The target is subunit A of tetrahydromethanopterin S-methyltransferase from Nitrososphaerota, possibly a single domain of it. The binder is a nanobody.

Target sequence: MANITFIKKLENIAGRLCEILIPIKDEYFIGKGKTVAICTLSSMDLLQTIARTEGVMNRILIVGRLLSENKGIDTLIKFTLKHPELRYIVVCGNDVKGHQSGQALLSLYRNGVSRDSKIIGATGPQPFLTHLHADIESFRKQITIYDLIKCGELETVKATLSSFGH

Starting nanobody: QVKLEESGGGLVQAGRSLRLSCAASEHLSSFKFIGWFRQAPGKERESVAVIHWFNGRISYADSVKGRFTISRDNAKKTLYLQMNSLKPEDTAVYYCAALGSSDNGPVSWGQGTQVTVSS

Folding the sequences together gives this model.
């Protein structure tokens, strides 16, 4: 019990120090495409399966996990705005227990934020974003999110990517 | 699970037309997407023409733009693919496929219908 709690605190507080002592497991993989990102939420096995699939990686810009309803989403917004050709985000895999980062991302897309930058309808504990509201709105206009939460099946992800055309 | 049944395939000479039909067991508005995919021998399955439920957007593969038209008859729960100016490279098994709006997978596939275009 205490060891698990301490490890999570260590990851949050000493993230930069852990890069030297313990390899960072926050994996993402860059593809050769421009218009699609894949977010596998908490699902590491699906992330790795996608990363090994050349046909998928040739089509997409990036695949990675989304682990928090605040910092993870802030990072995704920043990344999206830096890549103006990005049009689609496919959200798949199992949502993050407690944080519900996938639910938060879908809520952001559907509902936006309140005046204090709280994601409207998010159920995670700290769903507050740090971007300007204008940047959040630019993000929401730029992309379409496909909800495949709980889908761990590669063939469904591939068919969804193909449905976007080229 | 949604049932999808394709029909209308066959052998046709290059330059001619075919129309494919896909009968769905559910209302066409029940899908995140529904569309036509094809698989030529030795190649991976690719999208041909797809209707996206959320925004009604239609996507076409570059190789078929201007020649193929996807359409639907909601009352008959039927999706169509009009294929004009057919080329030998259009030879493939054509599949109807759909992803449900309330289910996040798996994609439902029809049995496929063969289209063969002779020169």
């Amino acid at each position: 019990m205490a060891n698990i709690t301490f490890i999570k605190k260590l990851e949050n507080i000493a993230g930069r120090l852990c890069e030297i002592l313990i390899p960072i497991k926050d994996e993402y993989f860059i593809g050769k495409g421009k218009t699609v990102a894949i977010c596998t939420l908490s699902s590491m096995d699906l992330l790795q399966t996608i990363a090994r699939t050349e046909g998928v990686m040739n089509r997409i810009l990036i695949v990675g996990r989304l682990l928090s309803e605040n910092k993870g989403i802030d990072t995704l917004i920043k990344f999206t705005l830096k890549h103006p050709e990005l049009r689609y985000i496919v959200v798949c895999g199992n949502d993050v227990k407690g944080h519900q980062s996938g639910q938060a991302l879908l809520s952001l897309y559907r509902n936006g934020v309140s005046r204090d930058s709280k994601i409207i309808g998010a159920t995670g504990p700290q769903p507050f974003l740090t971007h300007l509201h204008a940047d959040i709105e630019s993000f929401r206009k730029q992309i379409t999110i496909y909800d495949l939460i709980k889908c761990g099946e590669l063939e469904t992800v591939k068919a969804t990517l193909s449905s976007f055309g080229h | 699970q949604v049932k999808l049944e394709e029909s209308g395939g066959g052998l046709v000479q290059a330059g001619r037309s075919l129309r494919l039909s896909c009968a769905a067991s559910e209302h066409l508005s029940s899908f995140k997407f529904i569309g036509w995919f094809r698989q030529a021998p030795g190649k991976e399955r690719e999208s041909v023409a797809v209707i996206h439920w959320f925004n009604g957007r239609i996507s076409y593969a570059d190789s078929v733009k201007g020649r193929f038209t996807i359409s639907r008859d909601n009352a008959k729960k039927t999706l169509y693919l009009q294929m004009n100016s057919l080329k030998p490279e259009d030879t493939a098994v054509y599949y109807c496929a759909a992803l449900g709006s309330s289910d996040n997978g798996p994609v439902s596939w029809g049995q496929g219908t063969q289209v063969t275009v002779s020169s």

The site lies mostly at the target's C-terminal end: a strand carrying Tyr146 and Asp147, a loop from Leu148 to Glu153, and a helix from Glu155 to Phe164, with Tyr88 alongside. The nanobody meets it with all three CDRs and framework residues Phe37, Ser47 and Trp109. Numbering is sequential along each chain and follows no antibody scheme.

All structures and binding outcomes here come from computation, and none has been measured. Each mutant is built from, and compared with, the best design so far, called the working design.

## Mutant 1: F33W

Phe33 in CDR1 rests against Thr160 and Ser163 of the target helix. The mutant ranks better and becomes the working design. Tryptophan keeps those contacts, reaches Ala159 and hydrogen-bonds to Thr160. Its larger, polar-edged ring probably outweighs the loss of a backbone hydrogen bond from binder Val107 to target Thr156.

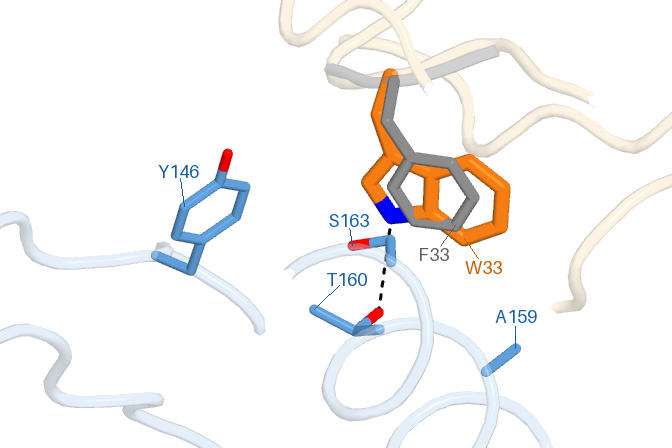
F33W beside Ala159, Thr160 and Ser163, with the old side chain gray, the new one orange and target residues blue. Only one of the repeated predictions is pictured each time, with dashes for its possible hydrogen bonds; the description keeps to bonds found in a majority of the models.

## Mutant 2: N104D

Asn104 in CDR3 touches target Leu148 and hydrogen-bonds to the backbone of Ile149. The change brings a large predicted loss, and the mutant cannot be placed reliably on the target. Aspartate likely brings an unwelcome negative charge close to target Asp147.

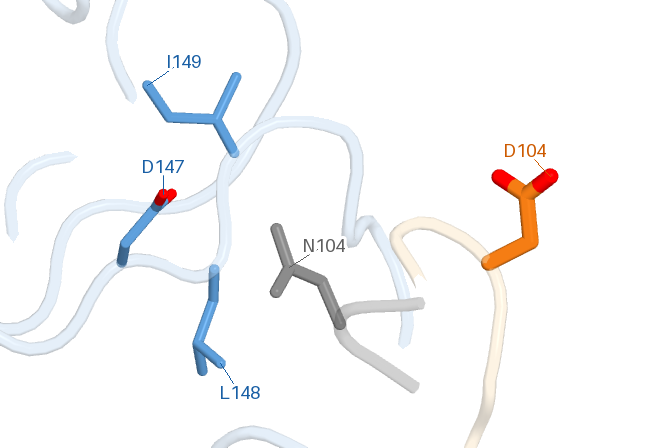
N104D, overlaid on the earlier pose, near target Asp147, Leu148 and Ile149.

## Mutant 3: V50D

Val50 in CDR2 lies against target Ser163. This mutant ranks far worse, with no dependable binding pose. Covering a carboxylate means stripping away its water, a cost that a serine neighbor probably cannot repay.

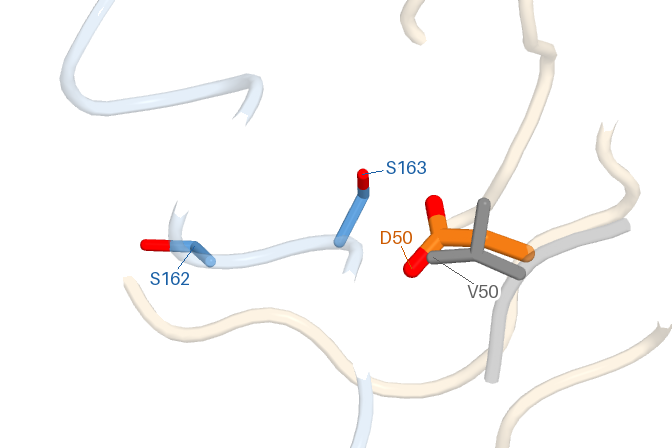
V50D beside target Ser162 and Ser163.

## Mutant 4: L99V, G105P, P106R

All three CDR3 residues only graze the target: Leu99 at Leu148, Thr156 and Thr160, Gly105 at Thr156, and Pro106 at Glu153 and Thr156. Together the changes are expected to enhance affinity greatly, and all are carried forward.

Pro105 settles against target Leu148, Lys150 and Cys151, while Val99 and Arg106 stay marginal. Binder Val107 regains its bond to Thr156 and reaches Glu155, and binder Lys32 bonds to the Asp147 backbone. Binder Asn104 gives up Leu148 and Ile149. A better-fitting loop is a plausible explanation, but no single change can be credited.

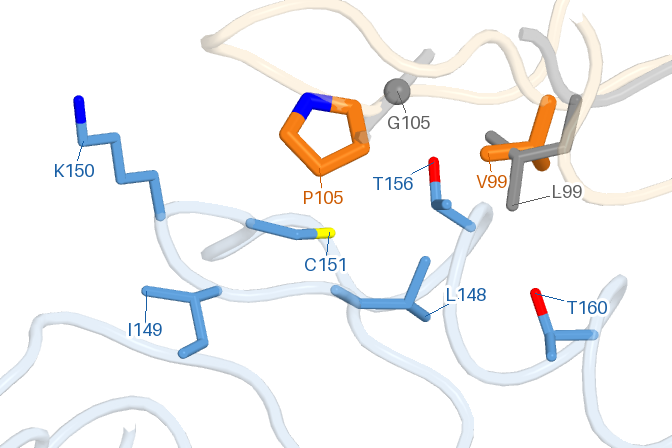
G105P and L99V with target Leu148, Lys150, Cys151, Thr156 and Thr160.

## Mutant 5: W33F, H52Q, D103A

Trp33 now also touches target Tyr146. His52 in CDR2 nestles among Tyr146, Ser163 and Phe164, hydrogen-bonding to the tyrosine and the Ser163 backbone. Asp103 in CDR3 brushes target Lys150. The predicted loss is large, and no trustworthy pose emerges. Undoing the favorable tryptophan and removing the histidine ring may both contribute.

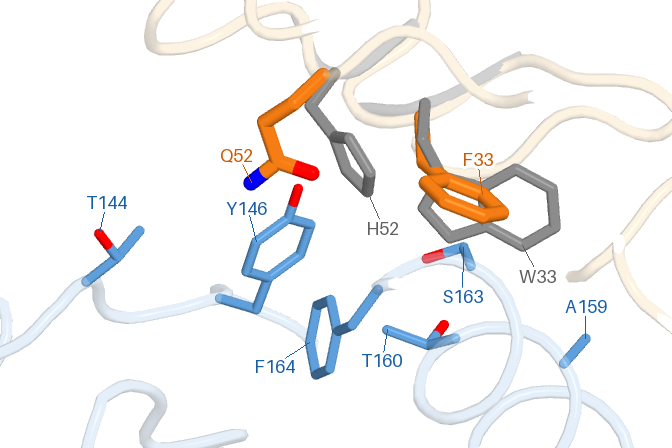
W33F and H52Q, overlaid on the earlier pose, among target Tyr146, Thr160, Ser163 and Phe164.

## Mutant 6: D103K

Asp103 makes only glancing contact with target Lys150. Reversing its charge leaves the ranking about the same, and the change is not kept. Lys103 is equally detached, suggesting that water screens the charges here.

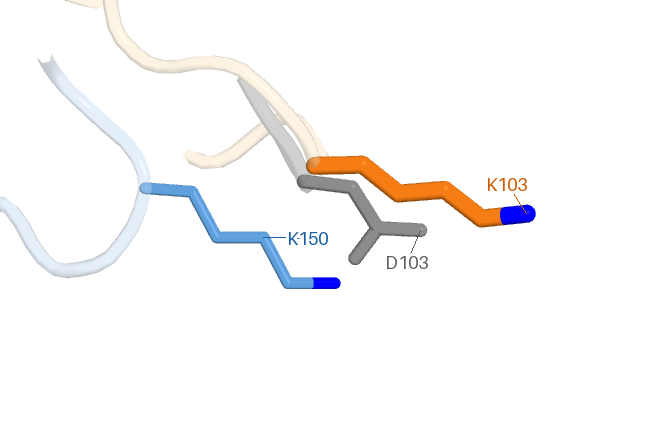
D103K near target Lys150.

## Mutant 7: H52M, S59M, V107N

His52 bridges the target's strand and helix, and Ser59 in CDR2 skims target Ser163, Phe164 and Gly165. Val107 in CDR3 covers Glu155, Thr156 and Ala159 of the helix. The mutant ranks far worse, and its placement is uncertain. Methionine cannot reproduce the histidine's hydrogen bonds, and asparagine may suit a nonpolar contact poorly, but the effects are inseparable.

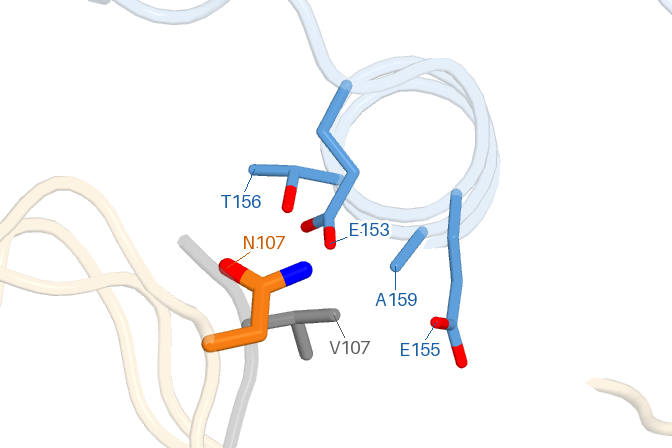
V107N, overlaid on the earlier pose, beside target Glu155, Thr156 and Ala159.

## Mutant 8: K32S, W33Y, H52M

Lys32 in CDR1 touches target Asp147 and Leu148 and bonds to the Asp147 backbone. Trp33 and His52 both meet Tyr146 and Ser163. The changes are expected to reduce affinity sharply, and no credible pose is found. Altering both rings at once probably disrupts the center of the interface.

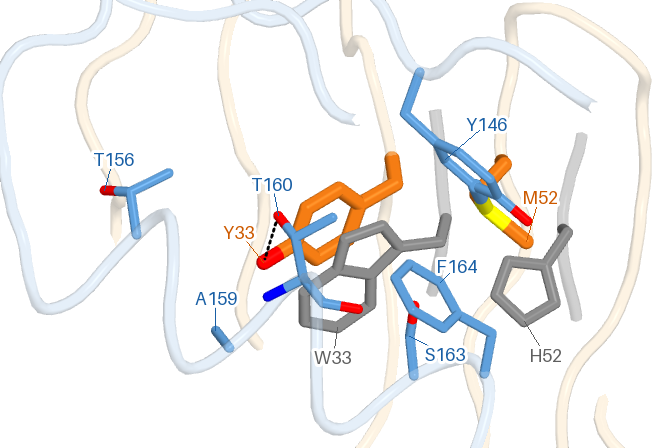
W33Y and H52M with target Tyr146, Thr160, Ser163 and Phe164.

## Mutant 9: R57E, S59T, V99S

Arg57 in CDR2 hydrogen-bonds to target Tyr88, while Ser59 and Val99 hardly engage the target. A large predicted loss follows, without a reliable pose. The shorter, oppositely charged glutamate may forfeit the Tyr88 bond, though either companion change could also matter.

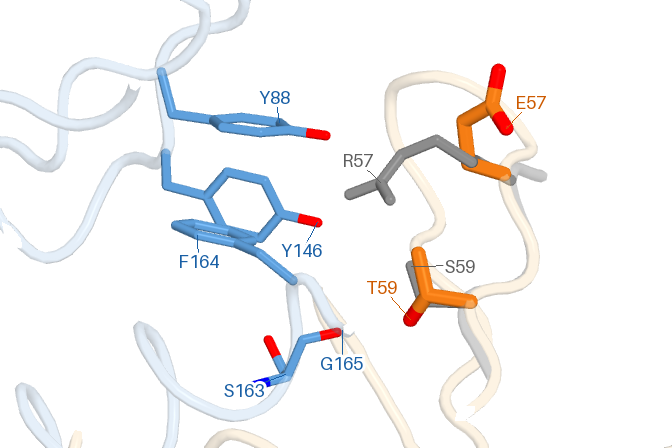
S59T and R57E, overlaid on the earlier pose, near target Tyr88, Ser163, Phe164 and Gly165.

## Mutant 10: V50I, S59Y, V99L

Val50 contacts target Ser163, Ser59 lies loosely by the helix end, and Val99 is just within reach of Leu148. The mutant ranks worse. Ile50 keeps Ser163, Tyr59 engages Phe164 and Gly165, and Leu99 meets Leu148, but binder Ser47 loses its backbone hydrogen bond with target Ser162. The added bulk may disturb the fit despite making more contact.

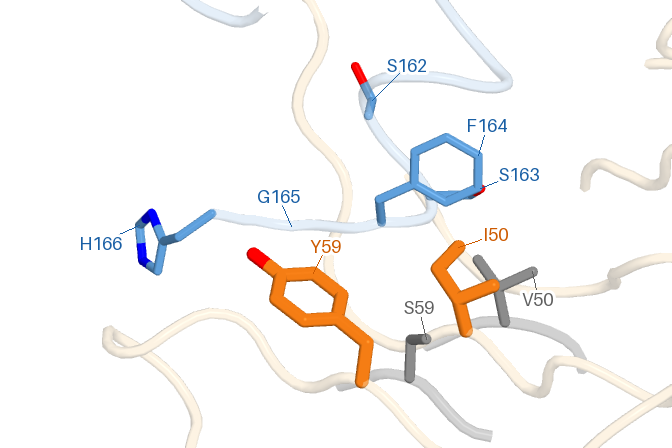
S59Y and V50I beside target Ser162, Ser163, Phe164 and Gly165.

## Mutant 11: K32N

Lys32 lies along target Asp147 and Leu148. With asparagine, predicted affinity is essentially unchanged, and the working design stays. The Asp147 backbone bond survives, although the packing goes. Binder Ser59 gains a bond to the Ser163 backbone as Ser47 loses its bond with Ser162. The lysine's charge appears dispensable.

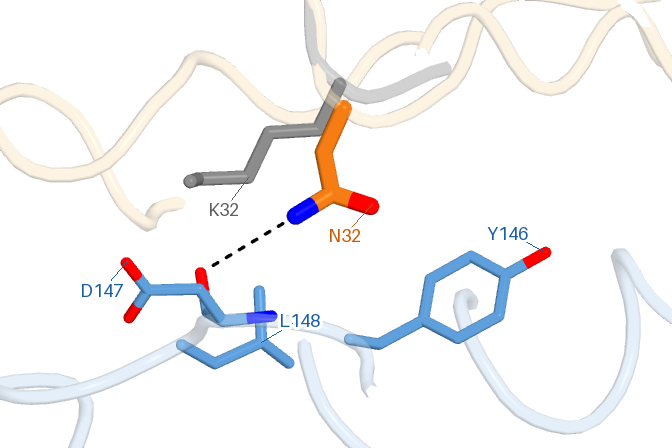
K32N with target Tyr146, Asp147 and Leu148.

## Mutant 12: W33I, R57F, P105M

Trp33 spans the target's strand and helix, Arg57 bonds to Tyr88, and Pro105 sits on the target loop. This combination ranks far worse. Ile33 lacks the Ala159 contact and Thr160 bond, and Phe57 finds no lasting partner. Met105 keeps Leu148 and Cys151 but not Lys150. New bonds from its backbone to Thr156, and from binder Ser59 to Ser163, apparently fail to compensate.

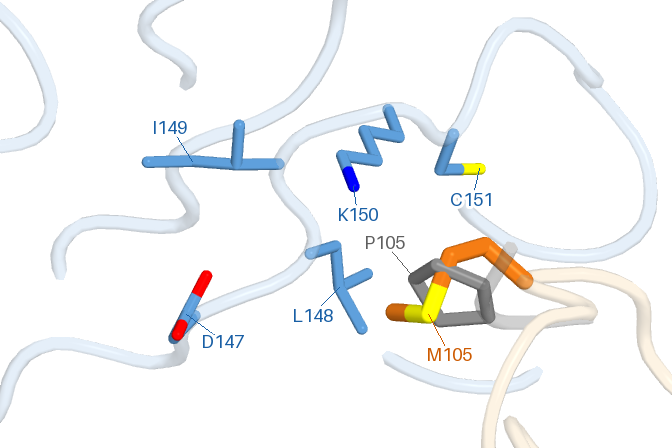
P105M beside target Leu148, Lys150 and Cys151.

## Mutant 13: K32V, W33L, R57E

Lys32, Trp33 and Arg57 hydrogen-bond to target Asp147, Thr160 and Tyr88, respectively. The predicted loss is large. All three bonds disappear: Val32 touches only Leu148, Leu33 only Thr160, and Glu57 nothing consistently. Binder Phe37 also leaves target Ser162, although Ser59 bonds to Ser163. The thinner interface probably explains the result.

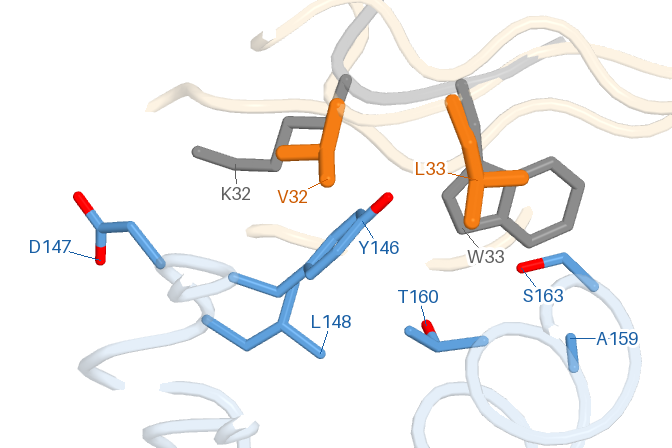
W33L and K32V with target Asp147, Leu148, Thr160 and Ser163.

## Mutant 14: F54Y

Phe54 in CDR2 scarcely reaches the target's Tyr109. The mutant ranks about level and is set aside. Tyr54 leans on target Tyr146, but its hydroxyl forms no bond to the target, which may be why it adds little.

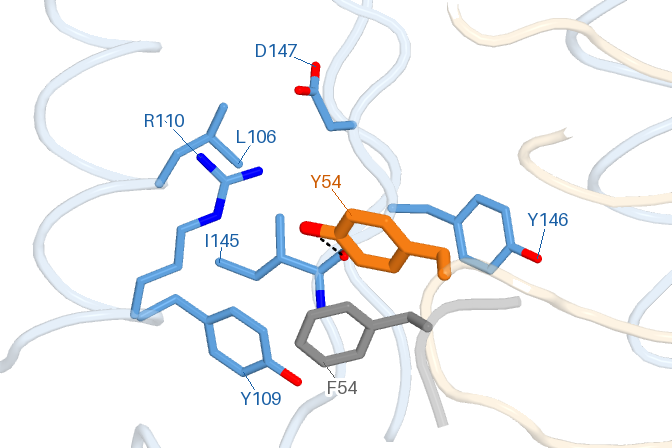
F54Y near target Tyr109 and Tyr146.

## Mutant 15: D103E

Asp103 sits at the fringe of target Lys150. Lengthening it gives no clear predicted gain or loss, so aspartate stays. Glu103 does reach Lys150 and forms a salt bridge, but an exposed ion pair competes with water and is probably worth little.

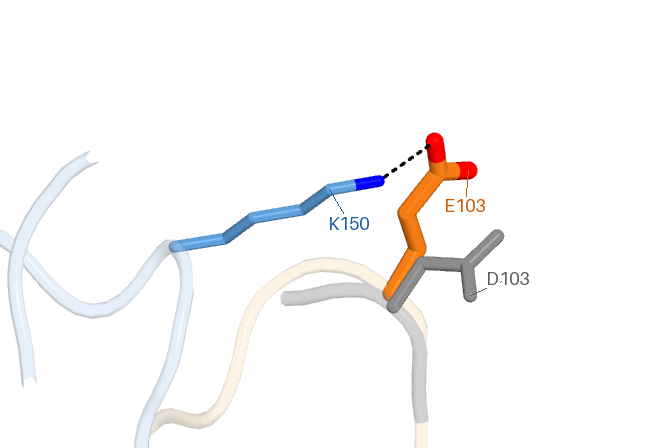
D103E beside target Lys150.

## Mutant 16: K32Y, H52N, V99L

Lys32 bonds to the target strand, His52 links strand and helix, and Val99 makes little contact. The mutant is expected to reduce affinity greatly. The pose shifts, taking Tyr32 to target Tyr146 and Ser163, Asn52 to Ala159, and Leu99 to Tyr146 and Thr160. Binder Trp33 loses Tyr146, and Phe37 and Ser47 lose their links to Ser162. Removing the histidine while enlarging the other two residues may unseat the binder.

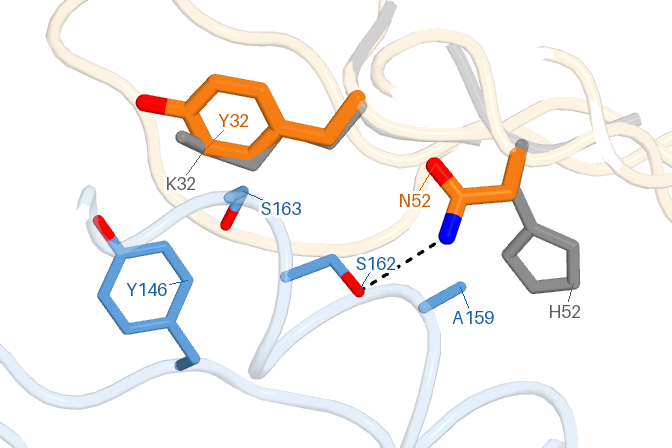
H52N and K32Y, with the old binder overlaid on the new pose, near target Tyr146, Ala159, Ser162 and Ser163.

## Mutant 17: K32L, D103S, N104P

Lys32 contacts target Asp147 and Leu148, while Asp103 and Asn104 only brush Lys150. The mutant ranks better, and all three changes are kept. Leu32 trades the Asp147 bond for nonpolar contact with Tyr146 and Leu148. Pro104 rests on Lys150, and Ser103 stays peripheral. Binder Ser59 bonds to the Ser163 backbone, while the Ser47 bond with Ser162 drops out in this comparison. Hydrophobic packing and a stiffer CDR3 could both help, but their shares are unknown.

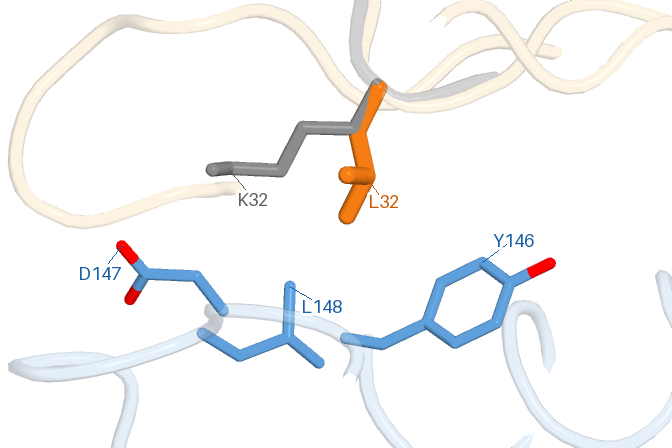
K32L with target Tyr146, Asp147 and Leu148.

## What the target wants

Mutant 17 is the best design overall and ranks far better than the start. It carries K32L, F33W, L99V, D103S, N104P, G105P and P106R.

Final nanobody: QVKLEESGGGLVQAGRSLRLSCAASEHLSSFLWIGWFRQAPGKERESVAVIHWFNGRISYADSVKGRFTISRDNAKKTLYLQMNSLKPEDTAVYYCAAVGSSSPPRVSWGQGTQVTVSS

Its confidently modelled interface also shows Arg106 in a salt bridge with target Glu153, and the Ser47 bond present again.

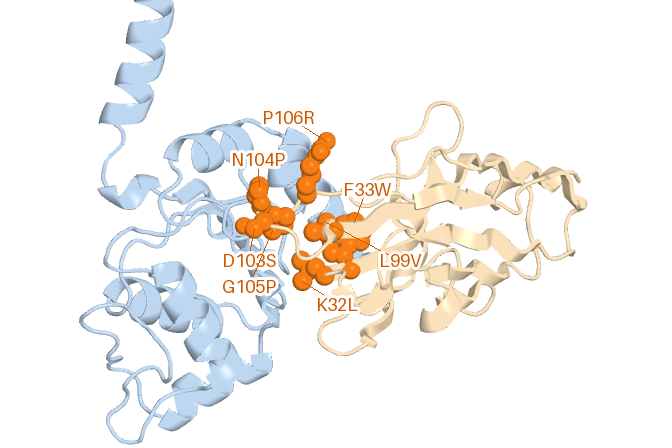
The final complex, target pale blue and binder pale orange, with side chains that differ from the start as orange spheres.

The predictions favor tryptophan at binder position 33, covering the target helix and bonding to Thr160. They also favor keeping His52 between Tyr146 and Ser163, and Arg57 on Tyr88. Every mutant replacing either ranks far worse, though always with other changes present. Compact, nonpolar Val50 and Val107 suit the helix, backed by framework Phe37 and Ser47.

Over the target's strand and loop, the favored side chains are nonpolar: Leu32 on Tyr146 and Leu148, Pro104 on Lys150, and Pro105 on Leu148 and Cys151, each introduced as part of a group. Charge at position 103 matters little.

The predictions argue against aspartate at 50, or at 104 in the original loop, against a smaller side chain at 33, and against enlarging 50, 59 and 99 together.